Designing a minibinder against a Nocardioides DUF4254 domain-containing protein

The starting design is a 69-residue minibinder that lays its second and third helices against a mostly helical face of the target, a DUF4254 domain-containing protein from Nocardioides.

Target sequence: MRTPHPALHALHVALDALPPPHSRQGPALGNWRWTVRQRLAGVRSLLLNETDTYGPAWRAPEGSGLLDARNTLLERVRVYDTLMLQTPEPDVVRRDLMRLLIDVDNHTARVRDALAASPPA

Starting binder sequence: SPKLTFKELLEKLRDVVKNGEDVDDFDFDAFEPTTETERENYRRLKTAAKYVKDTPELLLRLIDIFLAQ

Backbone model:
């Protein structure tokens, strides 16, 4: 019951795999940055697929806050996509991405709750 | 008053962040994007300023990435 969406789980696993400071020589840190960026692409796809599933029903007034939240999360993902290969501080990015992961997970729970509460047409 | 260029906006924001000034007070409306690329970068910058502001080293890095473009 506490199983997040596979894309969120994959990102979490990648973030946990940040090499410790003494192991960041050679290709290991660059490989980690690339892996995290790939997992971020999976999270972006998760959020994009939300809109395709819900279409016109999500444009009703009761759904507009969730659509706005989803669009903001997409932009937050794009910020880290821009930063991921170039940031000098991987521990800071890992920490920020853990917060983003929690916010996306909370958002997906709110979407599920809203769909469960919506009457069928 | 005339609108800033995107480069001028970035330079001003960088100074605000480096000086520890409040990013929430920054005047993003001093710039008006006119191309699709500018609209995307501007939106991303505003999102970063809102959600990454407590991590000034990351915001500064994003600014530097945009300045290098």
């Amino acid at each position: 019951m506490r199983t997040p969406h596979p894309a969120l789980h994959a990102l979490h696993v990648a973030l946990d795999a940040l090499p410790p400071p003494h192991s960041r020589q050679g290709p290991a840190l660059g490989n980690w940055r690339w892996t995290v960026r790939q997992r971020l692409a999976g999270v972006r796809s998760l959020l994009l697929n939300e809109t395709d599933t819900y279409g016109p029903a999500w444009r009703a007034p009761e759904g507009s806050g969730l659509l706005d939240a989803r669009n903001t999360l997409l932009e937050r993902v794009r910020v880290y996509d821009t930063l991921m290969l170039q940031t000098p501080e991987p521990d800071v990015v890992r920490r920020d991405l853990m917060r983003l992961l929690i916010d996306v997970d909370n958002h997906t729970a709110r979407v599920r709750d809203a769909l469960a509460a919506s009457p069928p047409a | 008053s005339p609108k800033l260029t995107f480069k001028e906006l970035l330079e001003k924001l960088r100074d605000v962040v480096k000086n520890g000034e409040d990013v929430d007070d920054f005047d993003f409306d001093a710039f008006e994007p006119t191309t699709e690329t500018e609209r995307e970068n501007y939106r991303r910058l505003k999102t970063a300023a809102k959600y990454v502001k407590d991590t000034p080293e990351l915001l500064l890095r994003l600014i530097d990435i945009f300045l290098a473009q």

On binder helix 2, Arg43 and Arg44 form salt bridges with target Glu75, and Arg44 also lies near target Arg78. The binder's Thr47, Ala48 and Tyr51 together cover target Thr72, Glu75, Arg76 and Val79. In the following loop, Thr55 hydrogen-bonds to target Asp96. Helix 3 sets Glu57, Leu58, Arg61, Leu62 and Ile65 against the target stretch from Thr82 to Val93.

All structures and binding effects here are computed rather than measured. Each design is built on and compared with the reference, the best design so far.

1. The change p.Tyr51Met yields a binder predicted to grip the target about as firmly as the reference. The tyrosine ring on helix 2 rests on target Thr72 and Arg76, whereas the flexible methionine keeps Arg76 and reaches target Val79 and Tyr80. Binder Arg44 loses its salt bridge. Gains and losses may cancel, and tyrosine stays.

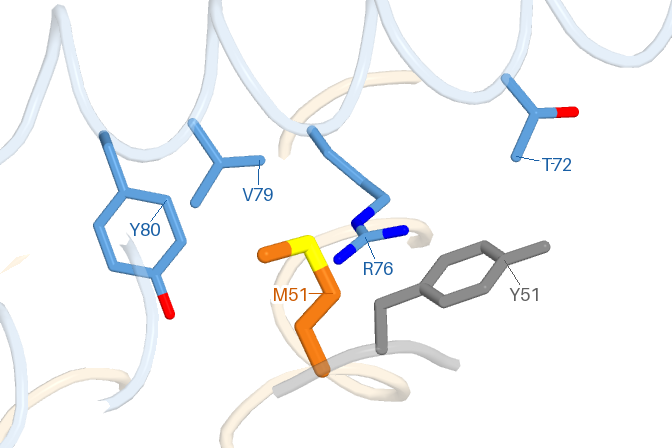
The change p.Tyr51Met beside target Thr72, Arg76, Val79 and Tyr80, with the old side chain gray, the new one orange and target residues blue. These views use one predicted model apiece and draw its polar contacts as dashes; the discussion ignores those that don't recur across predictions.

2. The binder carries p.Arg44Glu and p.Thr47Arg; predicted affinity decreases sharply relative to the reference. Both original residues touch target Glu75, and the variant cannot be placed reliably. Glutamate may repel Glu75, or the long arginine may crowd the space threonine fills, but their effects cannot be separated.

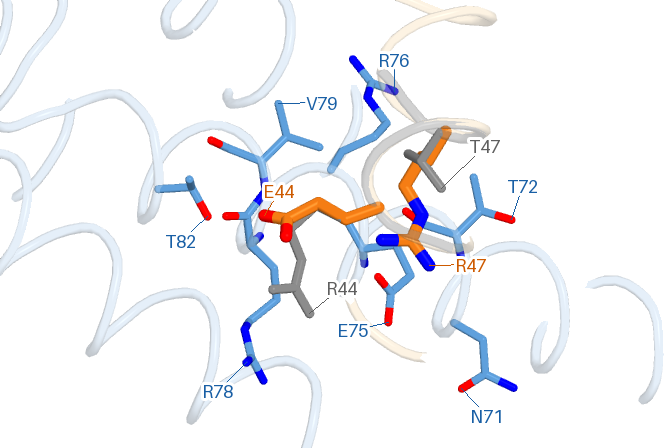
The changes p.Arg44Glu and p.Thr47Arg, overlaid on the reference pose, near target Glu75, Arg76, Arg78 and Val79.

3. With p.Tyr51Phe and p.Leu62Met introduced, modelled affinity falls steeply. In the reference, Tyr51 meets target Thr72 and Arg76, and Leu62 meets target Thr82. Removing a hydroxyl and exchanging one hydrophobic chain for another look mild, yet no dependable binding arrangement emerges. The contacts do not explain so large a loss.

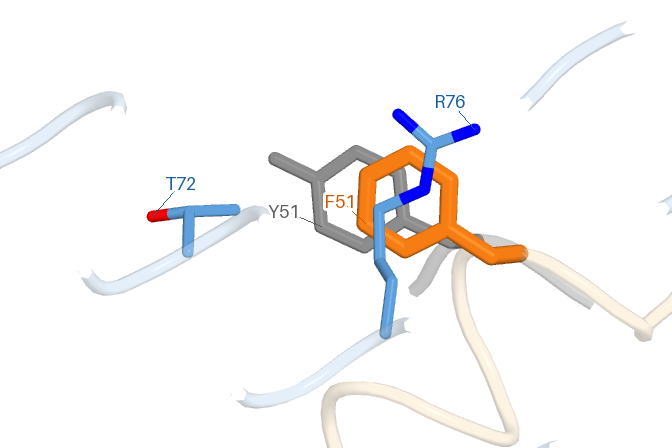
The change p.Tyr51Phe with target Thr72 and Arg76.

4. Here p.Glu57Asp is evaluated, and the result is a looser predicted binder than the reference. Glutamate on helix 3 touches target Glu89, while the shorter aspartate finds no steady partner. The binder shifts, and Arg43, Arg44 and Thr47 each lose a packing contact, so the cost may arise partly on helix 2.

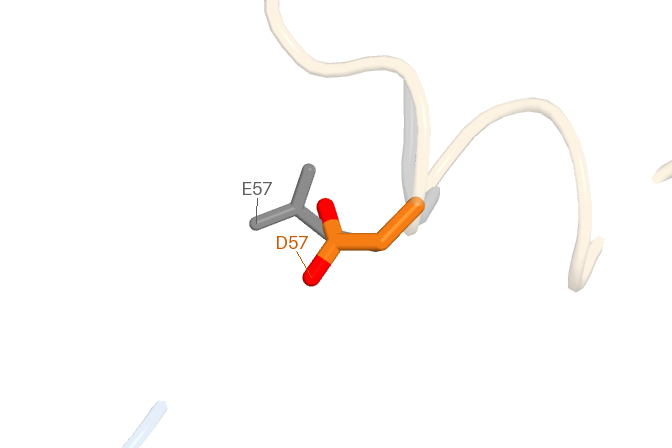
The change p.Glu57Asp, with the old binder overlaid on the new pose and no target residue close enough to draw.

5. Combining p.Ala48Ile and p.Tyr51Phe yields a binder expected to grip less firmly than the reference. Alanine touches only target Val79; isoleucine adds target Glu75 and Arg76, and phenylalanine keeps the tyrosine's partners. However, the binder moves, and Arg43, Arg44 and Thr47 again lose packing. Added bulk at 48 may displace the helix, though neither change is tested alone.

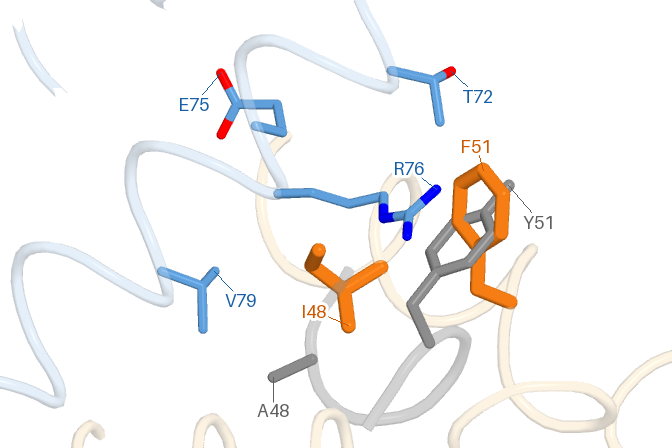
The changes p.Ala48Ile and p.Tyr51Phe with target Thr72, Glu75, Arg76 and Val79.

6. This design carries p.Val52Ala and p.Leu58Val; computed affinity decreases relative to the reference. Loop residue Val52 only grazes target Val79, Tyr80 and Asp96, and alanine makes no lasting contact. As the binder repositions, residue 58 leaves target Val92 and Val93 for Arg76 and Val79. Trimming two hydrophobic side chains probably costs more than new salt bridges elsewhere repay.

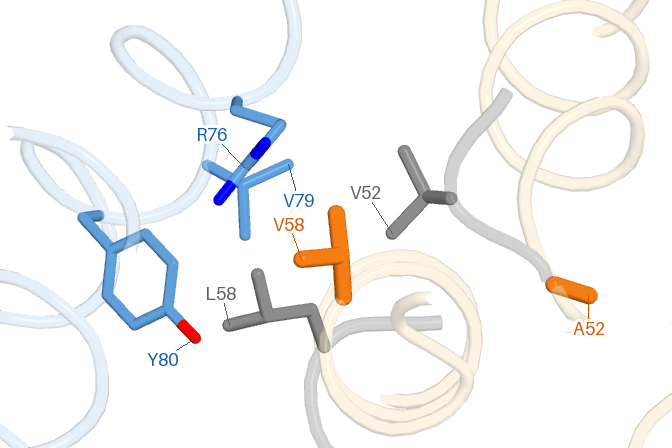
The changes p.Val52Ala and p.Leu58Val near target Arg76, Val79 and Tyr80, with the old binder overlaid on the new pose.

7. With p.Glu57Phe and p.Arg61Trp introduced, predicted affinity drops greatly. Glu57 lies against target Glu89, while Arg61 rests on target Leu83 and Gln86 and hydrogen-bonds to the Gln86 backbone. The variant's placement is uncertain. Two large aromatic groups may fit poorly along this largely polar target loop.

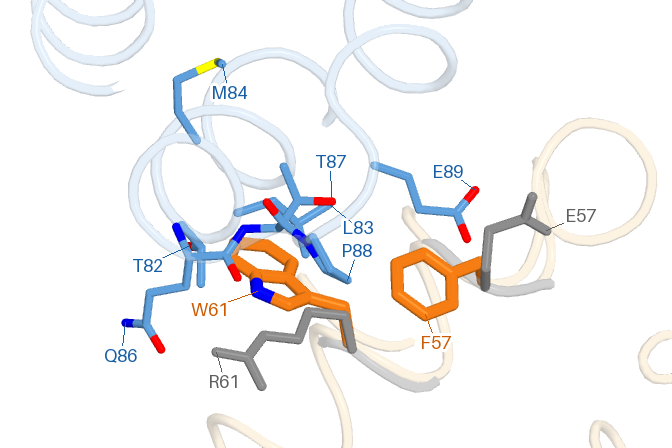
The changes p.Glu57Phe and p.Arg61Trp, overlaid on the reference pose, near target Leu83, Gln86, Pro88 and Glu89.

8. The pair under evaluation is p.Thr55Gln and p.Glu57Lys, and the result is a tighter predicted binder than the reference. Glutamine keeps the contact with target Val92 but gives up the hydrogen bond to target Asp96. Lysine forms a salt bridge with target Glu89, which binder Leu58 now touches too. Replacing like charges with opposite ones is a plausible cause, although glutamine may contribute. This design replaces the start as the reference.

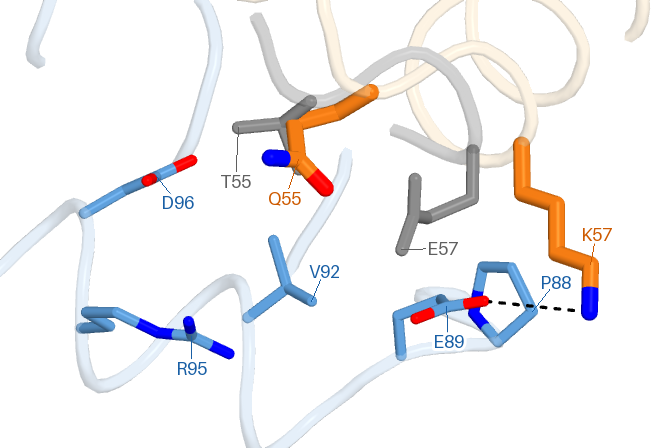
The changes p.Thr55Gln and p.Glu57Lys with target Glu89, Val92 and Asp96.

9. Together, p.Tyr51Trp and p.Lys57Arg yield a binder modelled to grip far less firmly than the reference. Tyr51 sits on target Thr72 and Arg76, and Lys57 pairs with target Glu89; their replacements cannot be located with confidence. Since arginine preserves the charge, the larger ring is the likelier culprit, but this pair cannot establish that.

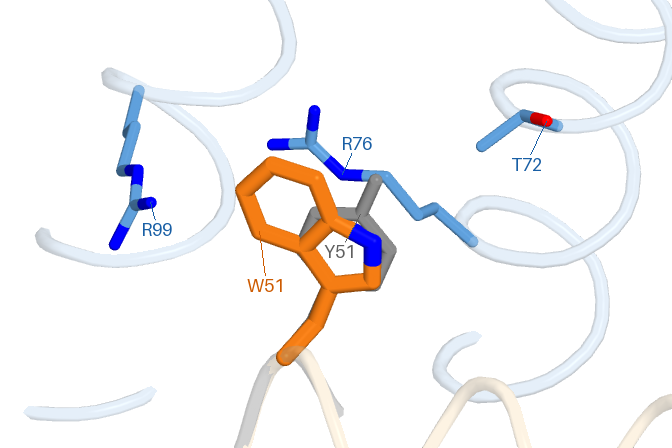
The change p.Tyr51Trp with target Thr72, Arg76 and Arg99.

10. The binder carries p.Thr47Trp and p.Tyr51Glu; expected affinity is far below that of the reference. Thr47 nestles among target Glu75, Arg76 and Val79, where tryptophan may not fit. Glutamate could in principle pair with target Arg76, but it removes the ring lying there. No trustworthy complex is predicted.

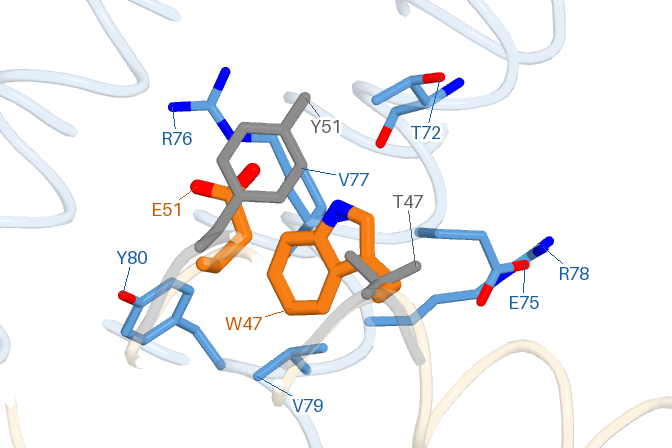
The changes p.Thr47Trp and p.Tyr51Glu, overlaid on the reference pose, near target Thr72, Glu75, Arg76 and Val79.

11. With p.Lys57Trp introduced, computed affinity falls sharply. Tryptophan cannot reproduce the lysine's salt bridge to target Glu89, and the binder has no well-defined position. Because even glutamate at 57 allows a defined complex, the bulky ring probably matters beyond the lost charge.

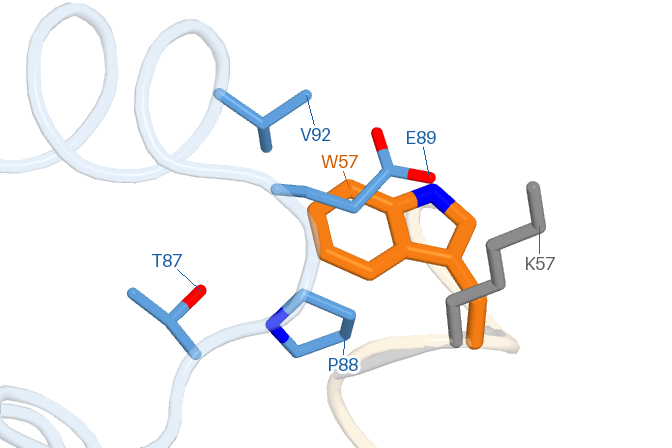
The change p.Lys57Trp, overlaid on the reference pose, near target Pro88, Glu89 and Val92.

12. Now p.Leu62Glu is evaluated, and the binder is predicted to be much looser than the reference. Leucine on helix 3 covers target Thr82 and Leu83, whereas the glutamate variant cannot be docked convincingly. Burying a carboxylate strips away its water, and this patch probably offers nothing in return.

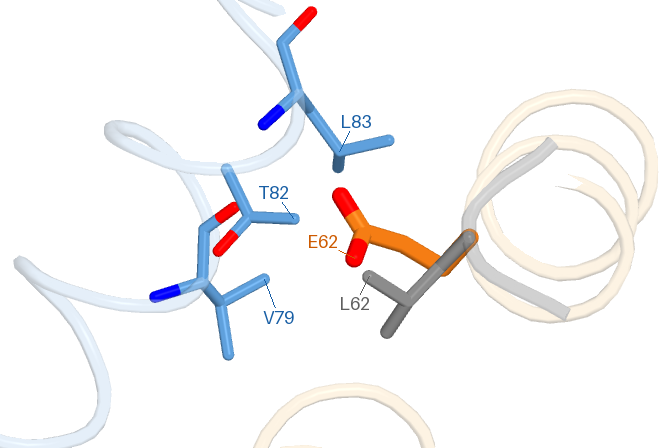
The change p.Leu62Glu, overlaid on the reference pose, near target Val79, Thr82 and Leu83.

13. The change p.Arg44Ile yields a binder predicted to grip more firmly than the reference. Arginine pairs with target Glu75 but also brings positive charge close to target Arg78. Isoleucine keeps the packing against Arg78 and Val79, presumably without that repulsion. Binder Glu40 now pairs with Arg78 and binder Thr47 hydrogen-bonds to Glu75, although the salt bridges from both 43 and 44 disappear. This design becomes the reference.

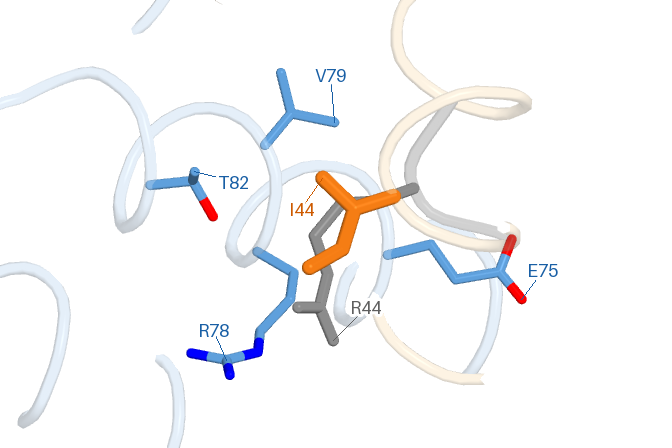
The change p.Arg44Ile with target Glu75, Arg78, Val79 and Thr82.

14. This design carries p.Arg61Glu; modelled affinity decreases greatly relative to the reference. Glutamate still touches target Leu83 and Pro88 but loses target Gln86, and binder Leu62 parts from Leu83. Arginine can donate a hydrogen bond to a backbone carbonyl and a carboxylate cannot, which likely accounts for part of the loss.

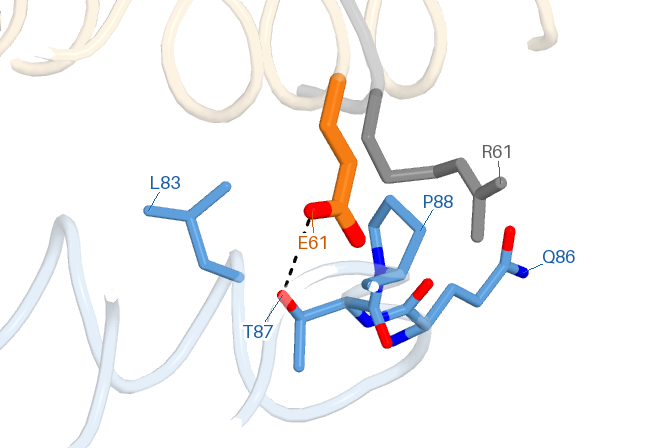
The change p.Arg61Glu with target Leu83, Gln86, Thr87 and Pro88.

15. With p.Thr47Tyr and p.Ile65Lys introduced, predicted affinity falls a long way. Thr47 hydrogen-bonds to target Glu75, and Ile65 lies against target Leu83 and Gln86. The new contacts are uncertain. A ring in a snug site or a charge beside a hydrophobic residue could each be responsible.

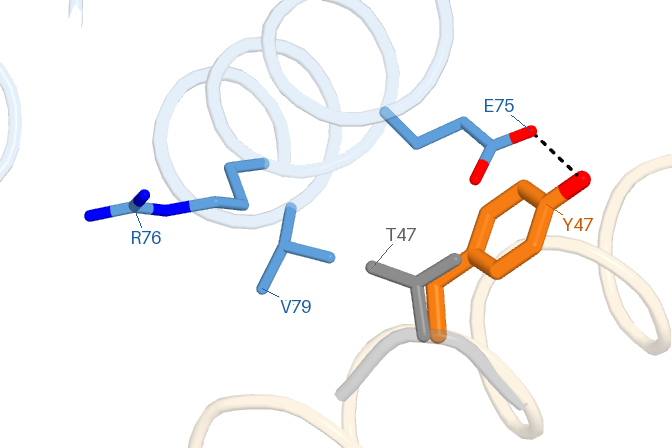
The change p.Thr47Tyr with target Glu75, Arg76 and Val79.

16. It is p.Thr47Gln that is evaluated here, and the binder is expected to be far looser than the reference. Threonine fits against target Glu75, Arg76 and Val79; with glutamine, no reliable arrangement appears. Glutamine can also hydrogen-bond, so length or shape seems to be the problem. That agrees with the paired designs carrying arginine, tryptophan or tyrosine here.

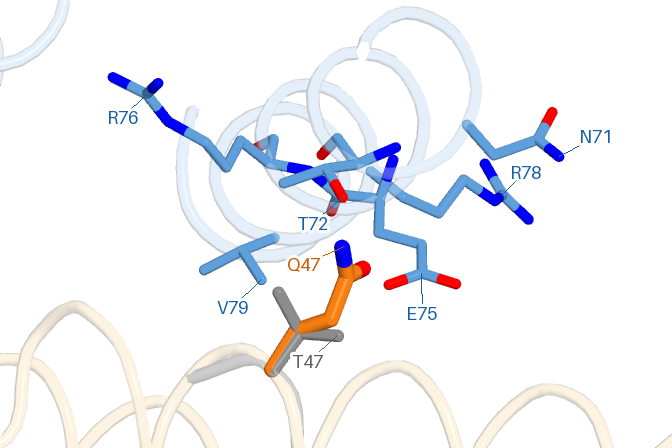
The change p.Thr47Gln, overlaid on the reference pose, near target Glu75, Arg76 and Val79.

17. Combining p.Glu40Lys and p.Val52Phe yields a binder computed to grip more firmly than the reference. Where valine merely brushes target Tyr80 and Asp96, phenylalanine settles against target Val79, Tyr80 and Leu83, and binder Leu58 also reaches Leu83. Lys40 on helix 2 has no steady partner, so the bridge to target Arg78 goes, as do the binder's Lys57 salt bridge and Thr47 hydrogen bond. Hydrophobic packing plausibly outweighs these losses, though neither change is isolated. Both pass into the new reference.

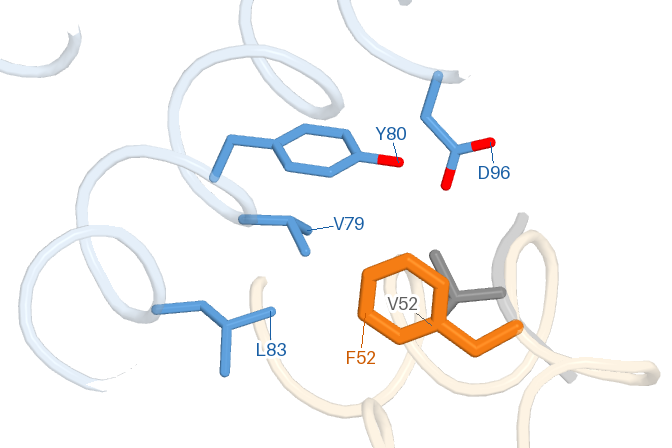
The change p.Val52Phe with target Val79, Tyr80, Leu83 and Asp96.

18. The binder carries p.Lys57Arg; predicted affinity roughly matches the reference. Lysine now simply touches target Glu89, while arginine restores the salt bridge and adds target Pro88. Binder Thr47 also regains its hydrogen bond, yet these contacts bring no clear benefit, and lysine stays. This tolerance points toward tryptophan as the problem in design 9, albeit in a different background.

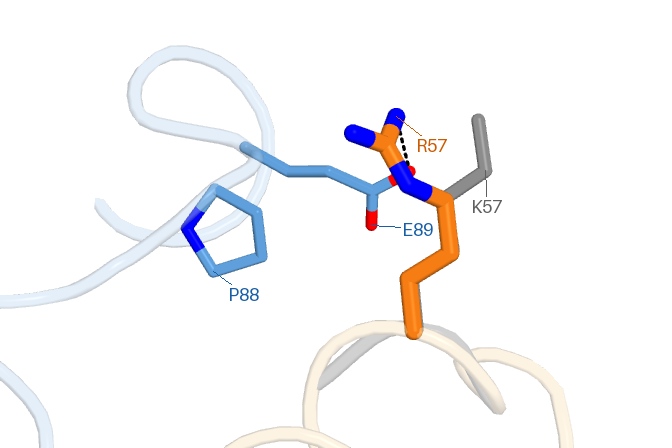
The change p.Lys57Arg with target Pro88 and Glu89.

The best design overall is design 17, carrying p.Glu40Lys, p.Arg44Ile, p.Val52Phe, p.Thr55Gln and p.Glu57Lys. It is predicted to bind far better than the start, and its interface is modelled with confidence.

Final binder sequence: SPKLTFKELLEKLRDVVKNGEDVDDFDFDAFEPTTETERKNYRILKTAAKYFKDQPKLLLRLIDIFLAQ

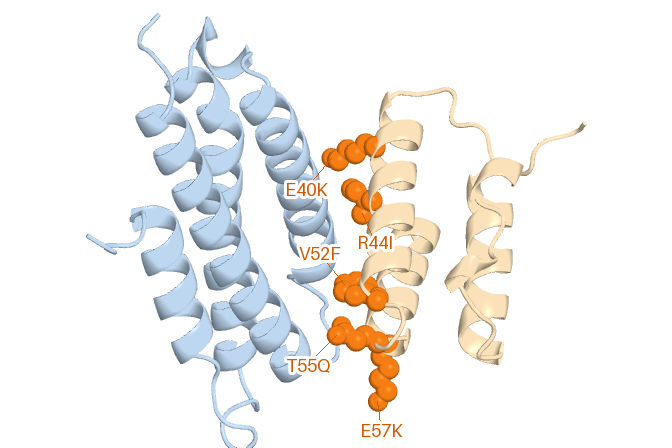
The final complex, with the target pale blue, the binder pale orange and side chains that differ from the start as orange spheres.

The predictions favor a binder that covers target Val79, Tyr80, Thr82 and Leu83 with hydrophobic side chains: isoleucine at 44, alanine at 48, phenylalanine at 52, leucine at 58 and 62, and isoleucine at 65. Around this core they favor compact threonine at 47, tyrosine or methionine at 51, arginine at 61 to bond with the target Gln86 backbone, and lysine or arginine at 57 beside target Glu89. Evidence for positions 40, 48, 52, 55, 58 and 65 comes only from paired changes.

The predictions disfavor longer side chains at 47, tryptophan at 57, and negative charge at 57, 61 or 62. On this target, they appear to reward well-fitted hydrophobic packing more than additional salt bridges.